# A minibinder at the tryptophan patch of shikimate kinase

A tryptophan lies among helical arginines, glutamates and nonpolar residues on bacterial shikimate kinase, where an 80-residue minibinder is modelled to dock through its second and third helices. All structures, and all judgments of whether binding rises, falls or holds, come from computation rather than measurement.

Target: MGFQGGFVKGFVHGTGTSPEELSGSLMSMKIERIFLTGFMGSGKTVVGRVLADRLGWDFLDTDELVERRSGMTIPELFDVSEEAFRRWEHICLVEVAGSSRAVVALGGGALTREENWDVVRGKGPVVCLWTEPEIILRRVREDTYRPLLAGLDDEGKLRRIKELLEVRRPYYLRSDIVIRTDMRTPEEVAEEIVRLLGLRP

Starting binder: MSEKAKKFKELFEKLIELSKKQPELQKVAKENLKEFEELVEKGKVNYKPHLKIAKGLFNRIKDLTEEEIKEVEEMLKELE

This is the structural model for those sequences.
């Protein structure tokens, strides 16, 4: 299976459904939206766009929406406080959580907040994209747009990435599906998501 | 509290009132006011980002009357 050596298929989100019930329930459910979670640099945007295009659905990115709705960049919001950003993140998530036929990419810390989890649970499958910390570093090292890594050299960034991933792991494991992205194209990852969710084209 | 800080407080209080039918938005407006007041007390407030936040919240409030819109727009103009 394409996810060997990492996280495996999870349970149906928010129901506590057994693996057998998960399979049957997914085959009978009308899936109208998919939520993508995962750490920064895990490919949520690229995979999400490919997945949405494959399904003929809209693609929505909550970080982009936060900037559009607030009129502020994410770094500008963090200059006020991390909580100022998180408040806008929640508003934007509430706005899009009921969207029909949409792939919704969430900010990497969004689902660590219980209020955000409550918004998305039961509204569609949650898919976590997992990427190894070293690969994340290579993708984000030159990106000054990442307030949580600002002011750190590469060694400091890697240490921070590992620390944040450890803290966030329990929240990512709440996902219905966890998929490793390492050594895979966005198209391969999107195809696997379609297969696992029973959304055969 | 400075005159500018008082006007920002009045603006956030108006946004809280106008967002009462949107509980999640109203909660966010209340939390922004609380944070603003804490920063003012500490002498650490930067007003420009708070004006942007207020404008963003205003733009999310639904079903406002023309009079309510005009009132908030005037309050925002005074703080520019």

Each mutant is built on and compared with the template, the best design so far. Edits always refer to binder residues.

## The helix 3 face and its neighbours

The first mutant is p.Glu10Arg + p.Lys34Glu + p.Gly56Phe. Neither charged residue has a steady contact, while Gly56 grazes target Arg69, Ser70 and Trp88. Following these edits, predicted binding is sharply reduced. No reliable docking emerges, perhaps because a ring crowds the space that glycine leaves.

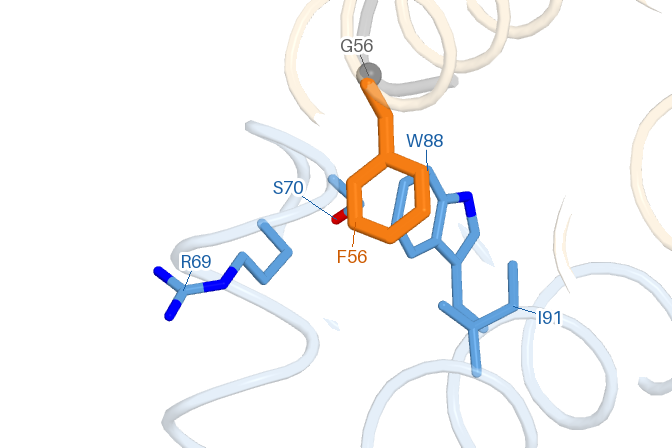
Binder p.Gly56Phe is overlaid on the template's pose near target Arg69, Ser70 and Trp88, with the old side chain gray, the new one orange and target residues blue. Only one of the repeated predictions is pictured each time, with dashes for its possible hydrogen bonds; the text goes by what most predictions agree on, which may be fewer bonds.

In p.Lys27Arg + p.Lys52Glu + p.Leu57Ile, the original lysines pair with target Glu115 and Glu76, respectively; Lys52 also lies against target Met72, and Leu57 against Trp88. Introducing these edits decreases computed affinity. The pose is uncertain, and placing Glu52 opposite another carboxylate may be responsible.

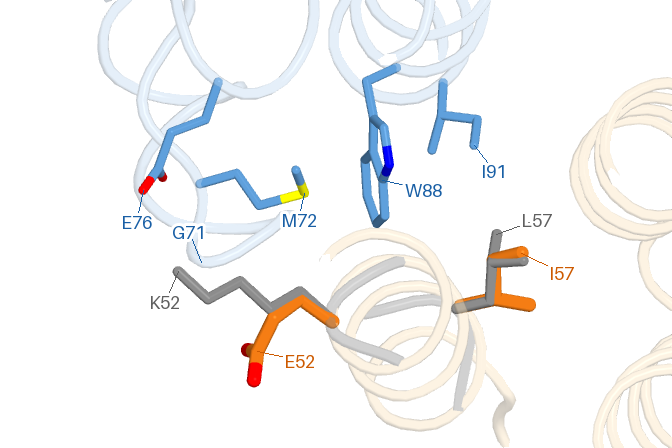
Binder p.Lys52Glu + p.Leu57Ile is overlaid on the template's pose near target Met72, Glu76 and Trp88.

The pair p.Asn32Thr + p.Pro49Ala replaces an asparagine that rests on and hydrogen-bonds to target Arg87, and a proline against target Val80. Relative to the template, this is predicted to be a far better binder, and it becomes the template. Thr32 retains the hydrogen bond, Ala49 brushes target Met72 and Val80, and binder Ile53 gains contact with Met72. Smaller side chains may let the helices settle better, although neither edit is tested alone.

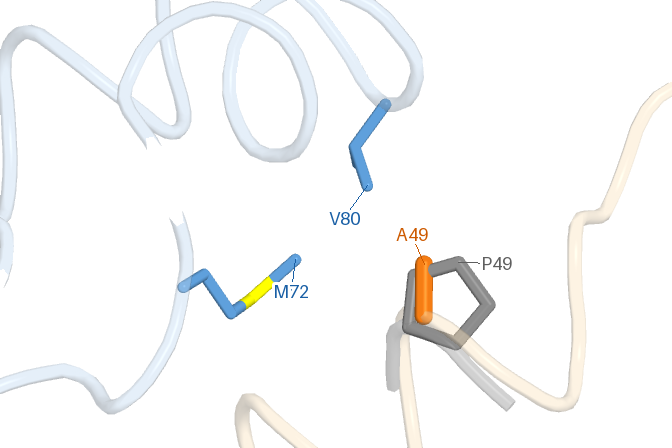
Binder p.Pro49Ala is shown with target Met72 and Val80.

Next comes p.Leu25Pro + p.Glu35Met + p.Ala49Leu. Leu25 and Ala49 make only light contacts, but Glu35 hydrogen-bonds to target Ser81 and forms a salt bridge with Arg87. Modelled binding falls steeply after these edits, leaving no dependable pose. Methionine cannot reproduce the ion pair, and proline may distort helix 2.

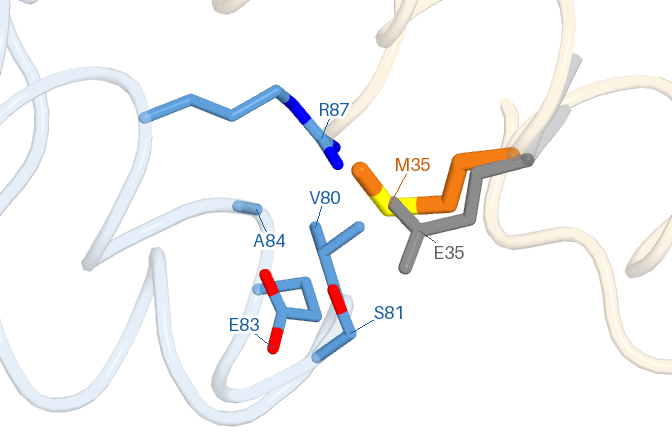
Binder p.Glu35Met is overlaid on the template's pose near target Ser81 and Arg87.

In p.His50Asp + p.Lys52Arg + p.Arg60Pro, the outgoing His50 skims target Val80 and Lys52 meets Met72 and Glu76. Arg60 pairs with target Glu95 and leans on Trp88 and the like-charged Arg69. These edits greatly decrease expected affinity, and docking is unresolved. Proline plausibly disrupts helix 3 while removing the arginine's contacts.

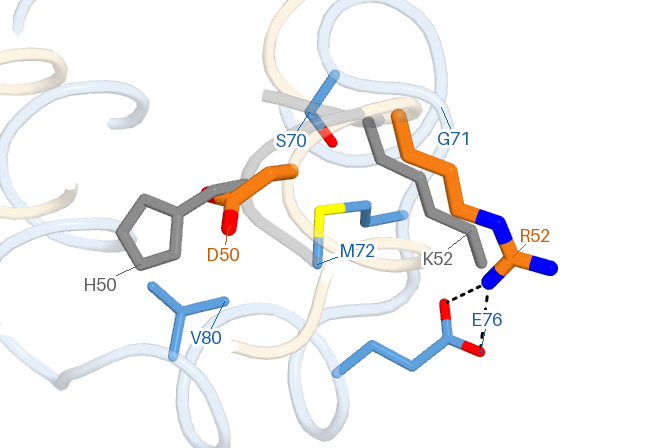
Binder p.Lys52Arg + p.His50Asp is shown with target Met72, Glu76 and Val80.

The mutant p.Glu41Lys + p.Ile53Gln alters a glutamate with no lasting contact and an isoleucine nestled against target Met72 and Val80. The result is a much poorer predicted binder than the template. Nonpolar packing may be lost, but without a credible pose the cause stays open.

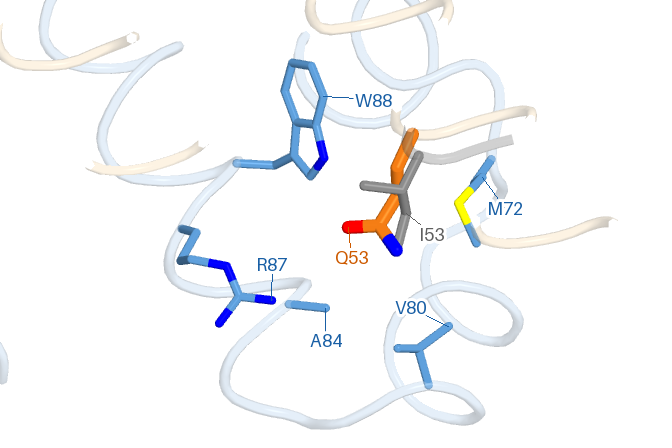
Binder p.Ile53Gln is shown with target Met72, Val80 and Trp88.

In p.Leu39Phe + p.Ile53Gln + p.Arg60Met, Ile53 is again replaced, along with Leu39, which grazes target Val80, and Arg60, which meets target Arg69, Trp88 and Glu95. Following these edits, computed binding is greatly enhanced, and all three are carried forward. Phe39 still only grazes Val80, while Gln53 rests on and hydrogen-bonds to Trp88. Met60 lies against target Arg69, Trp88 and Ile91. Removing repulsion from Arg69 and adding nonpolar contact may outweigh the lost Glu95 salt bridge. Gln53 also appears in the preceding mutant, so its value probably depends on the accompanying edits.

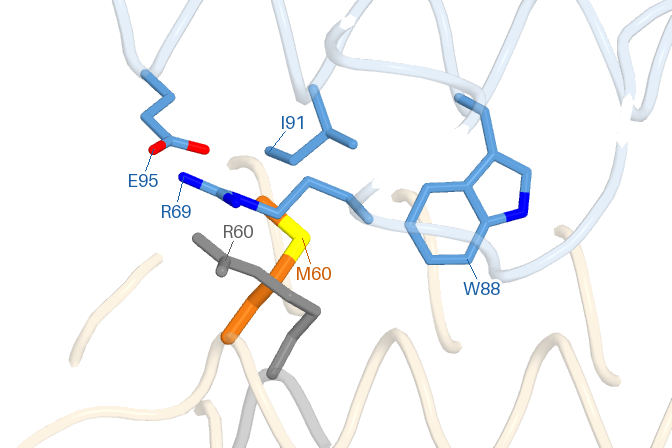
Binder p.Arg60Met is shown with target Arg69, Trp88, Ile91 and Glu95.

## The acidic side chains of helix 2

The edits p.Glu24Asp + p.Glu35Asp + p.Ala49Gly shorten three side chains. Glu24 hydrogen-bonds to target His90 and touches Val94, Glu35 engages Ser81 and Arg87, and Ala49 now sits against Met72. Introducing them lowers predicted affinity. Asp35 keeps both partners, but Asp24 loses the His90 bond and Gly49 makes only slight contact. New contacts from binder Phe39 to target Ser81 and Gln53 to target Leu77 apparently do not compensate for the shorter reach.

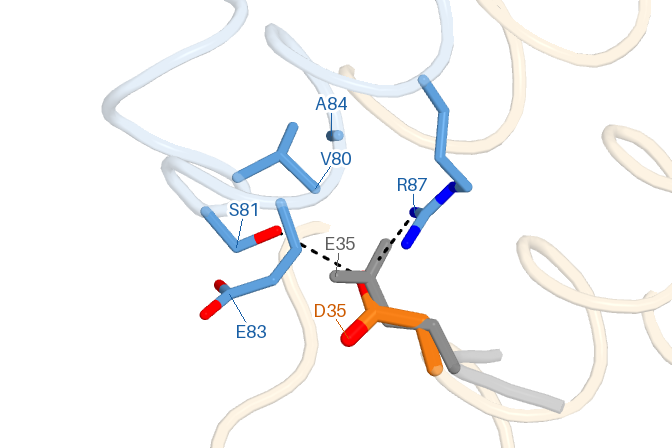
Binder p.Glu35Asp is shown with target Ser81 and Arg87.

With p.Glu38Ser + p.Glu41Lys, two glutamates lacking stable target contacts are replaced. The mutant is predicted to be a roughly equivalent binder, and the template is kept. Neither new residue engages the target, suggesting that these positions tolerate change and that Lys41 is not harmful in every setting.

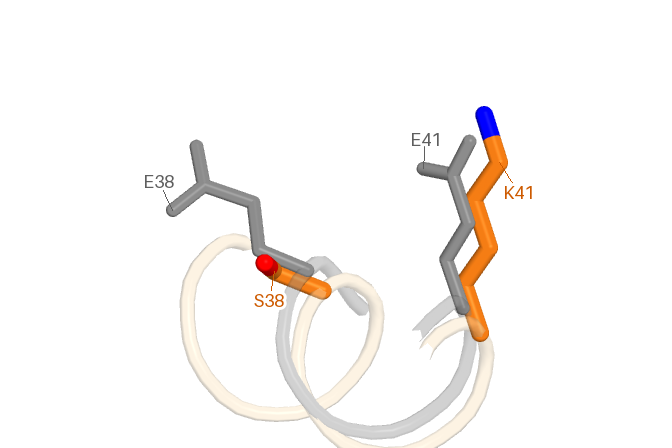
Binder p.Glu38Ser + p.Glu41Lys is shown, with no target residue close enough to draw.

In p.Glu31Asp + p.Glu35Leu + p.Leu57Tyr, both original glutamates contact target Arg87, and Leu57 abuts Trp88. Following these edits, modelled binding is much reduced, with no trustworthy pose. Leucine cannot pair with the arginine, and tyrosine may be too bulky beside the tryptophan.

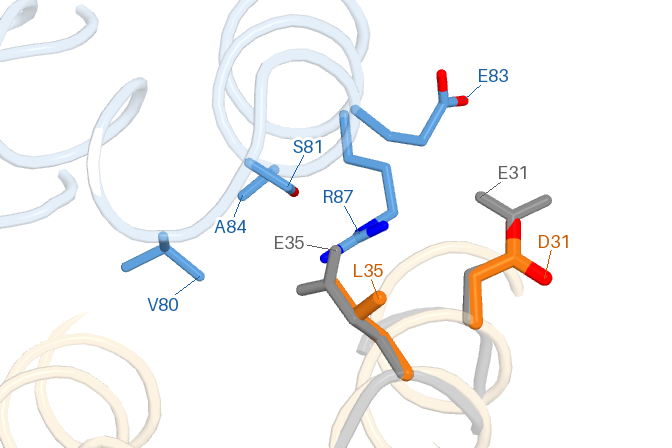
Binder p.Glu35Leu + p.Glu31Asp is overlaid on the template's pose near target Ser81 and Arg87.

The pair p.Leu25Ile + p.Glu35Val affects the contact with target Ile91 and the polar links to Ser81 and Arg87. Introducing it strongly decreases computed affinity, and the binder's placement becomes uncertain. Losing the carboxylate is a likely cause, though two β-branched residues may also weaken the helix.

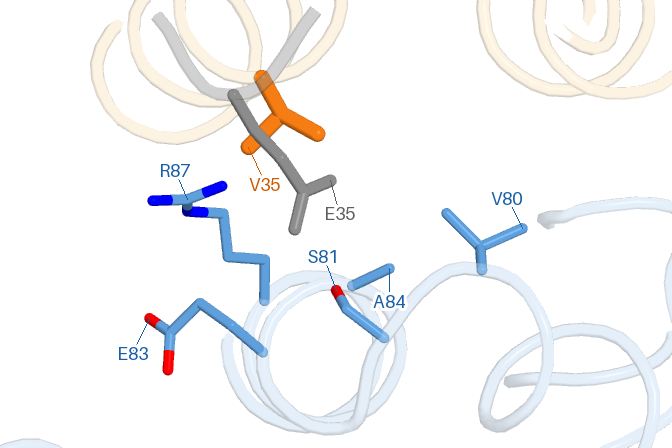
Binder p.Glu35Val is shown with target Ser81 and Arg87.

## Around target Trp88 and Arg87

The mutant p.Glu31Tyr + p.Glu35Asp + p.Gln53Tyr replaces both glutamates at target Arg87, one also bonded to Ser81, and the glutamine bonded to Trp88. Relative to the template, it is a poorer predicted binder. Tyr31 and Asp35 stay on Arg87, while Tyr53 spreads across target Met72, Leu77, Val80, Ala84 and Trp88 and hydrogen-bonds to the Ala84 backbone. However, the Ser81 and Trp88 hydrogen bonds disappear, as do the links from binder Lys27 to target Glu115 and Met60 to target Ile91. The ring may gain local packing by shifting the binder, at a cost elsewhere.

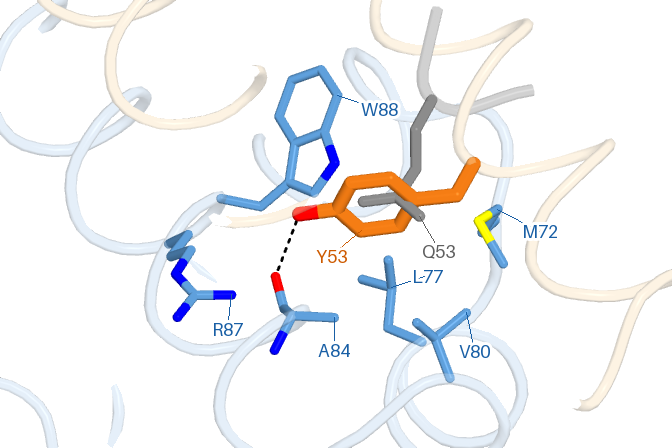
Binder p.Gln53Tyr is shown with target Met72, Leu77, Val80, Ala84 and Trp88.

In p.Glu24Met + p.Gln53Phe + p.Gly56Tyr, the outgoing Glu24 and Gln53 hydrogen-bond to target His90 and Trp88, and Gly56 skims Arg69 and Trp88. Predicted binding is greatly reduced after these edits. No convincing complex forms, possibly because both bonds are sacrificed while two rings compete for limited room.

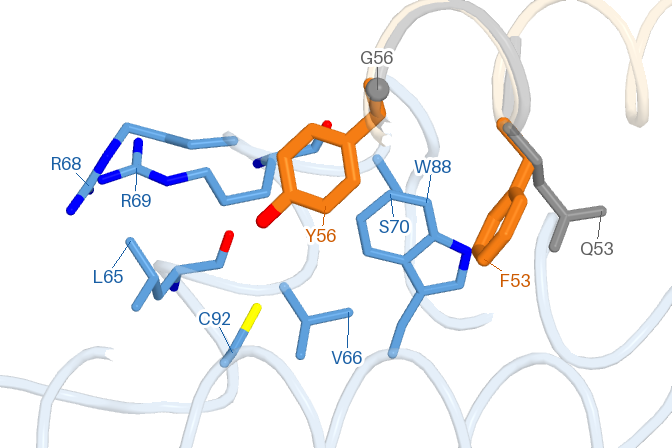
Binder p.Gln53Phe + p.Gly56Tyr is overlaid on the template's pose near target Arg69, Ser70 and Trp88.

The pair p.Gln53Val + p.Gly56Tyr changes the same two neighbours of target Trp88 while retaining binder Glu24. It markedly decreases expected affinity, again without a reliable pose. Every aromatic tried at position 56 accompanies a large predicted loss, consistent with crowding, although none is isolated.

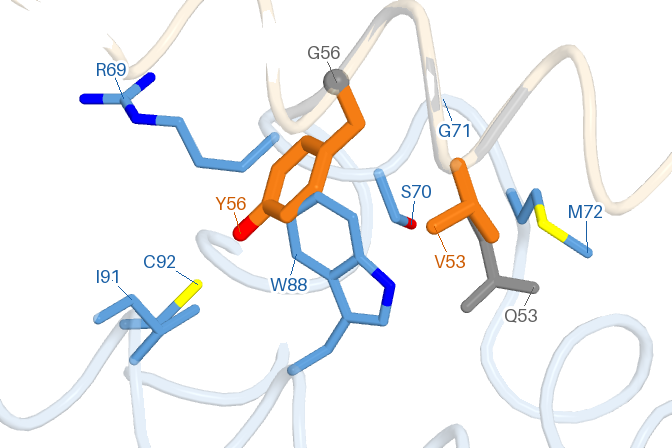
Binder p.Gln53Val + p.Gly56Tyr is overlaid on the template's pose near target Arg69, Met72 and Trp88.

In p.Val28Glu + p.Thr32Glu + p.Glu35Trp, all the original residues contact target Arg87, with Val28 also touching Ile91 and Glu35 also bonding to Ser81. The edits make a far poorer modelled binder, with no settled orientation. Acid near an arginine evidently does not suffice; Glu28 may bury a charge, and Trp35 cannot form the salt bridge.

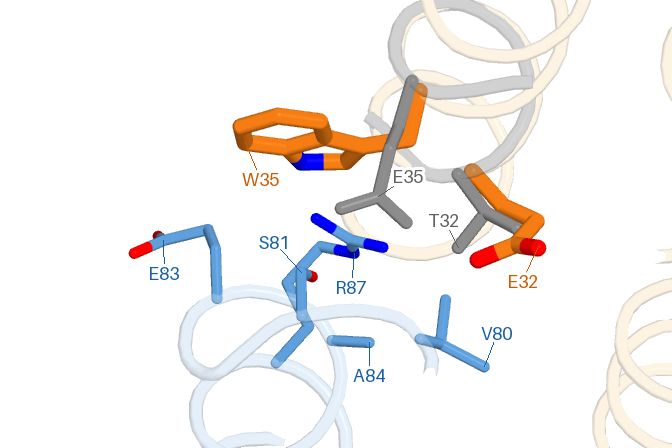
Binder p.Glu35Trp + p.Thr32Glu is overlaid on the template's pose near target Ser81 and Arg87.

The edits p.Glu24Ile + p.Leu25Val + p.Gln53Arg replace the partners of target His90 and Val94, of Ile91, and of Trp88, respectively. Following them, computed binding is severely reduced, and docking is indeterminate. Isoleucine cannot hydrogen-bond to His90, and Arg53 may bring an unfavourable charge near target Arg87.

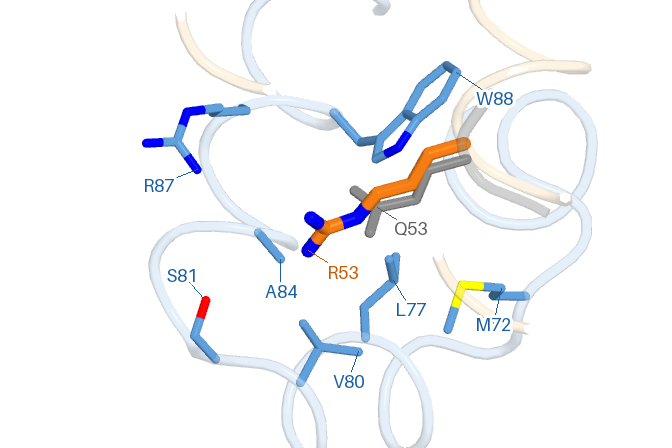
Binder p.Gln53Arg is shown with target Val80, Arg87 and Trp88.

## What the site favours

The best design carries p.Asn32Thr + p.Leu39Phe + p.Pro49Ala + p.Ile53Gln + p.Arg60Met. It is predicted to bind far better than the starting binder, through a confidently modelled interface.

Final binder: MSEKAKKFKELFEKLIELSKKQPELQKVAKETLKEFEEFVEKGKVNYKAHLKQAKGLFNMIKDLTEEEIKEVEEMLKELE

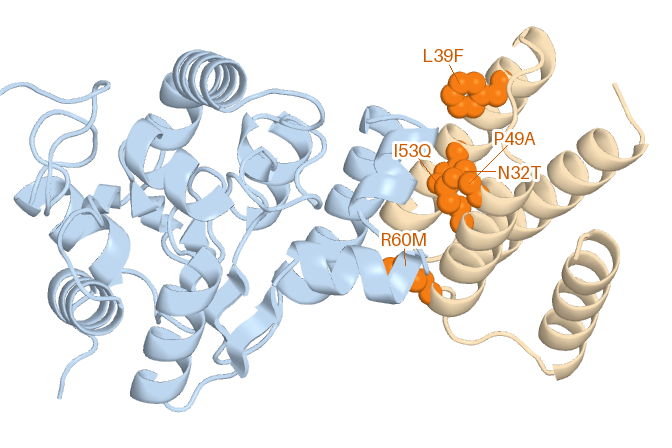
The final complex shows the target in pale blue, the binder in pale orange and side chains differing from the start as orange spheres.

The predictions favour a polar grip on target Arg87 beside a largely nonpolar cover over Trp88 and Ile91. On binder helix 2, Glu35 pairs with Arg87 and bonds to Ser81, supported at the arginine by Thr32 and Glu31. Aliphatic Leu25 and Val28 cover Ile91, while Glu24 reaches target His90 and Lys27 pairs with target Glu115. On helix 3, small Ala49 and long Lys52 meet target Met72, and Trp88 is surrounded by hydrogen-bonding Gln53, aliphatic Leu57 and uncharged Met60.

Since edits always come in groups, individual preferences remain inferences. The predictions argue against replacing Glu35 or Glu24, placing aromatics at position 56, putting acid opposite target Glu76, and introducing proline within the contacting helices. Positions 38 and 41 appear to offer more freedom.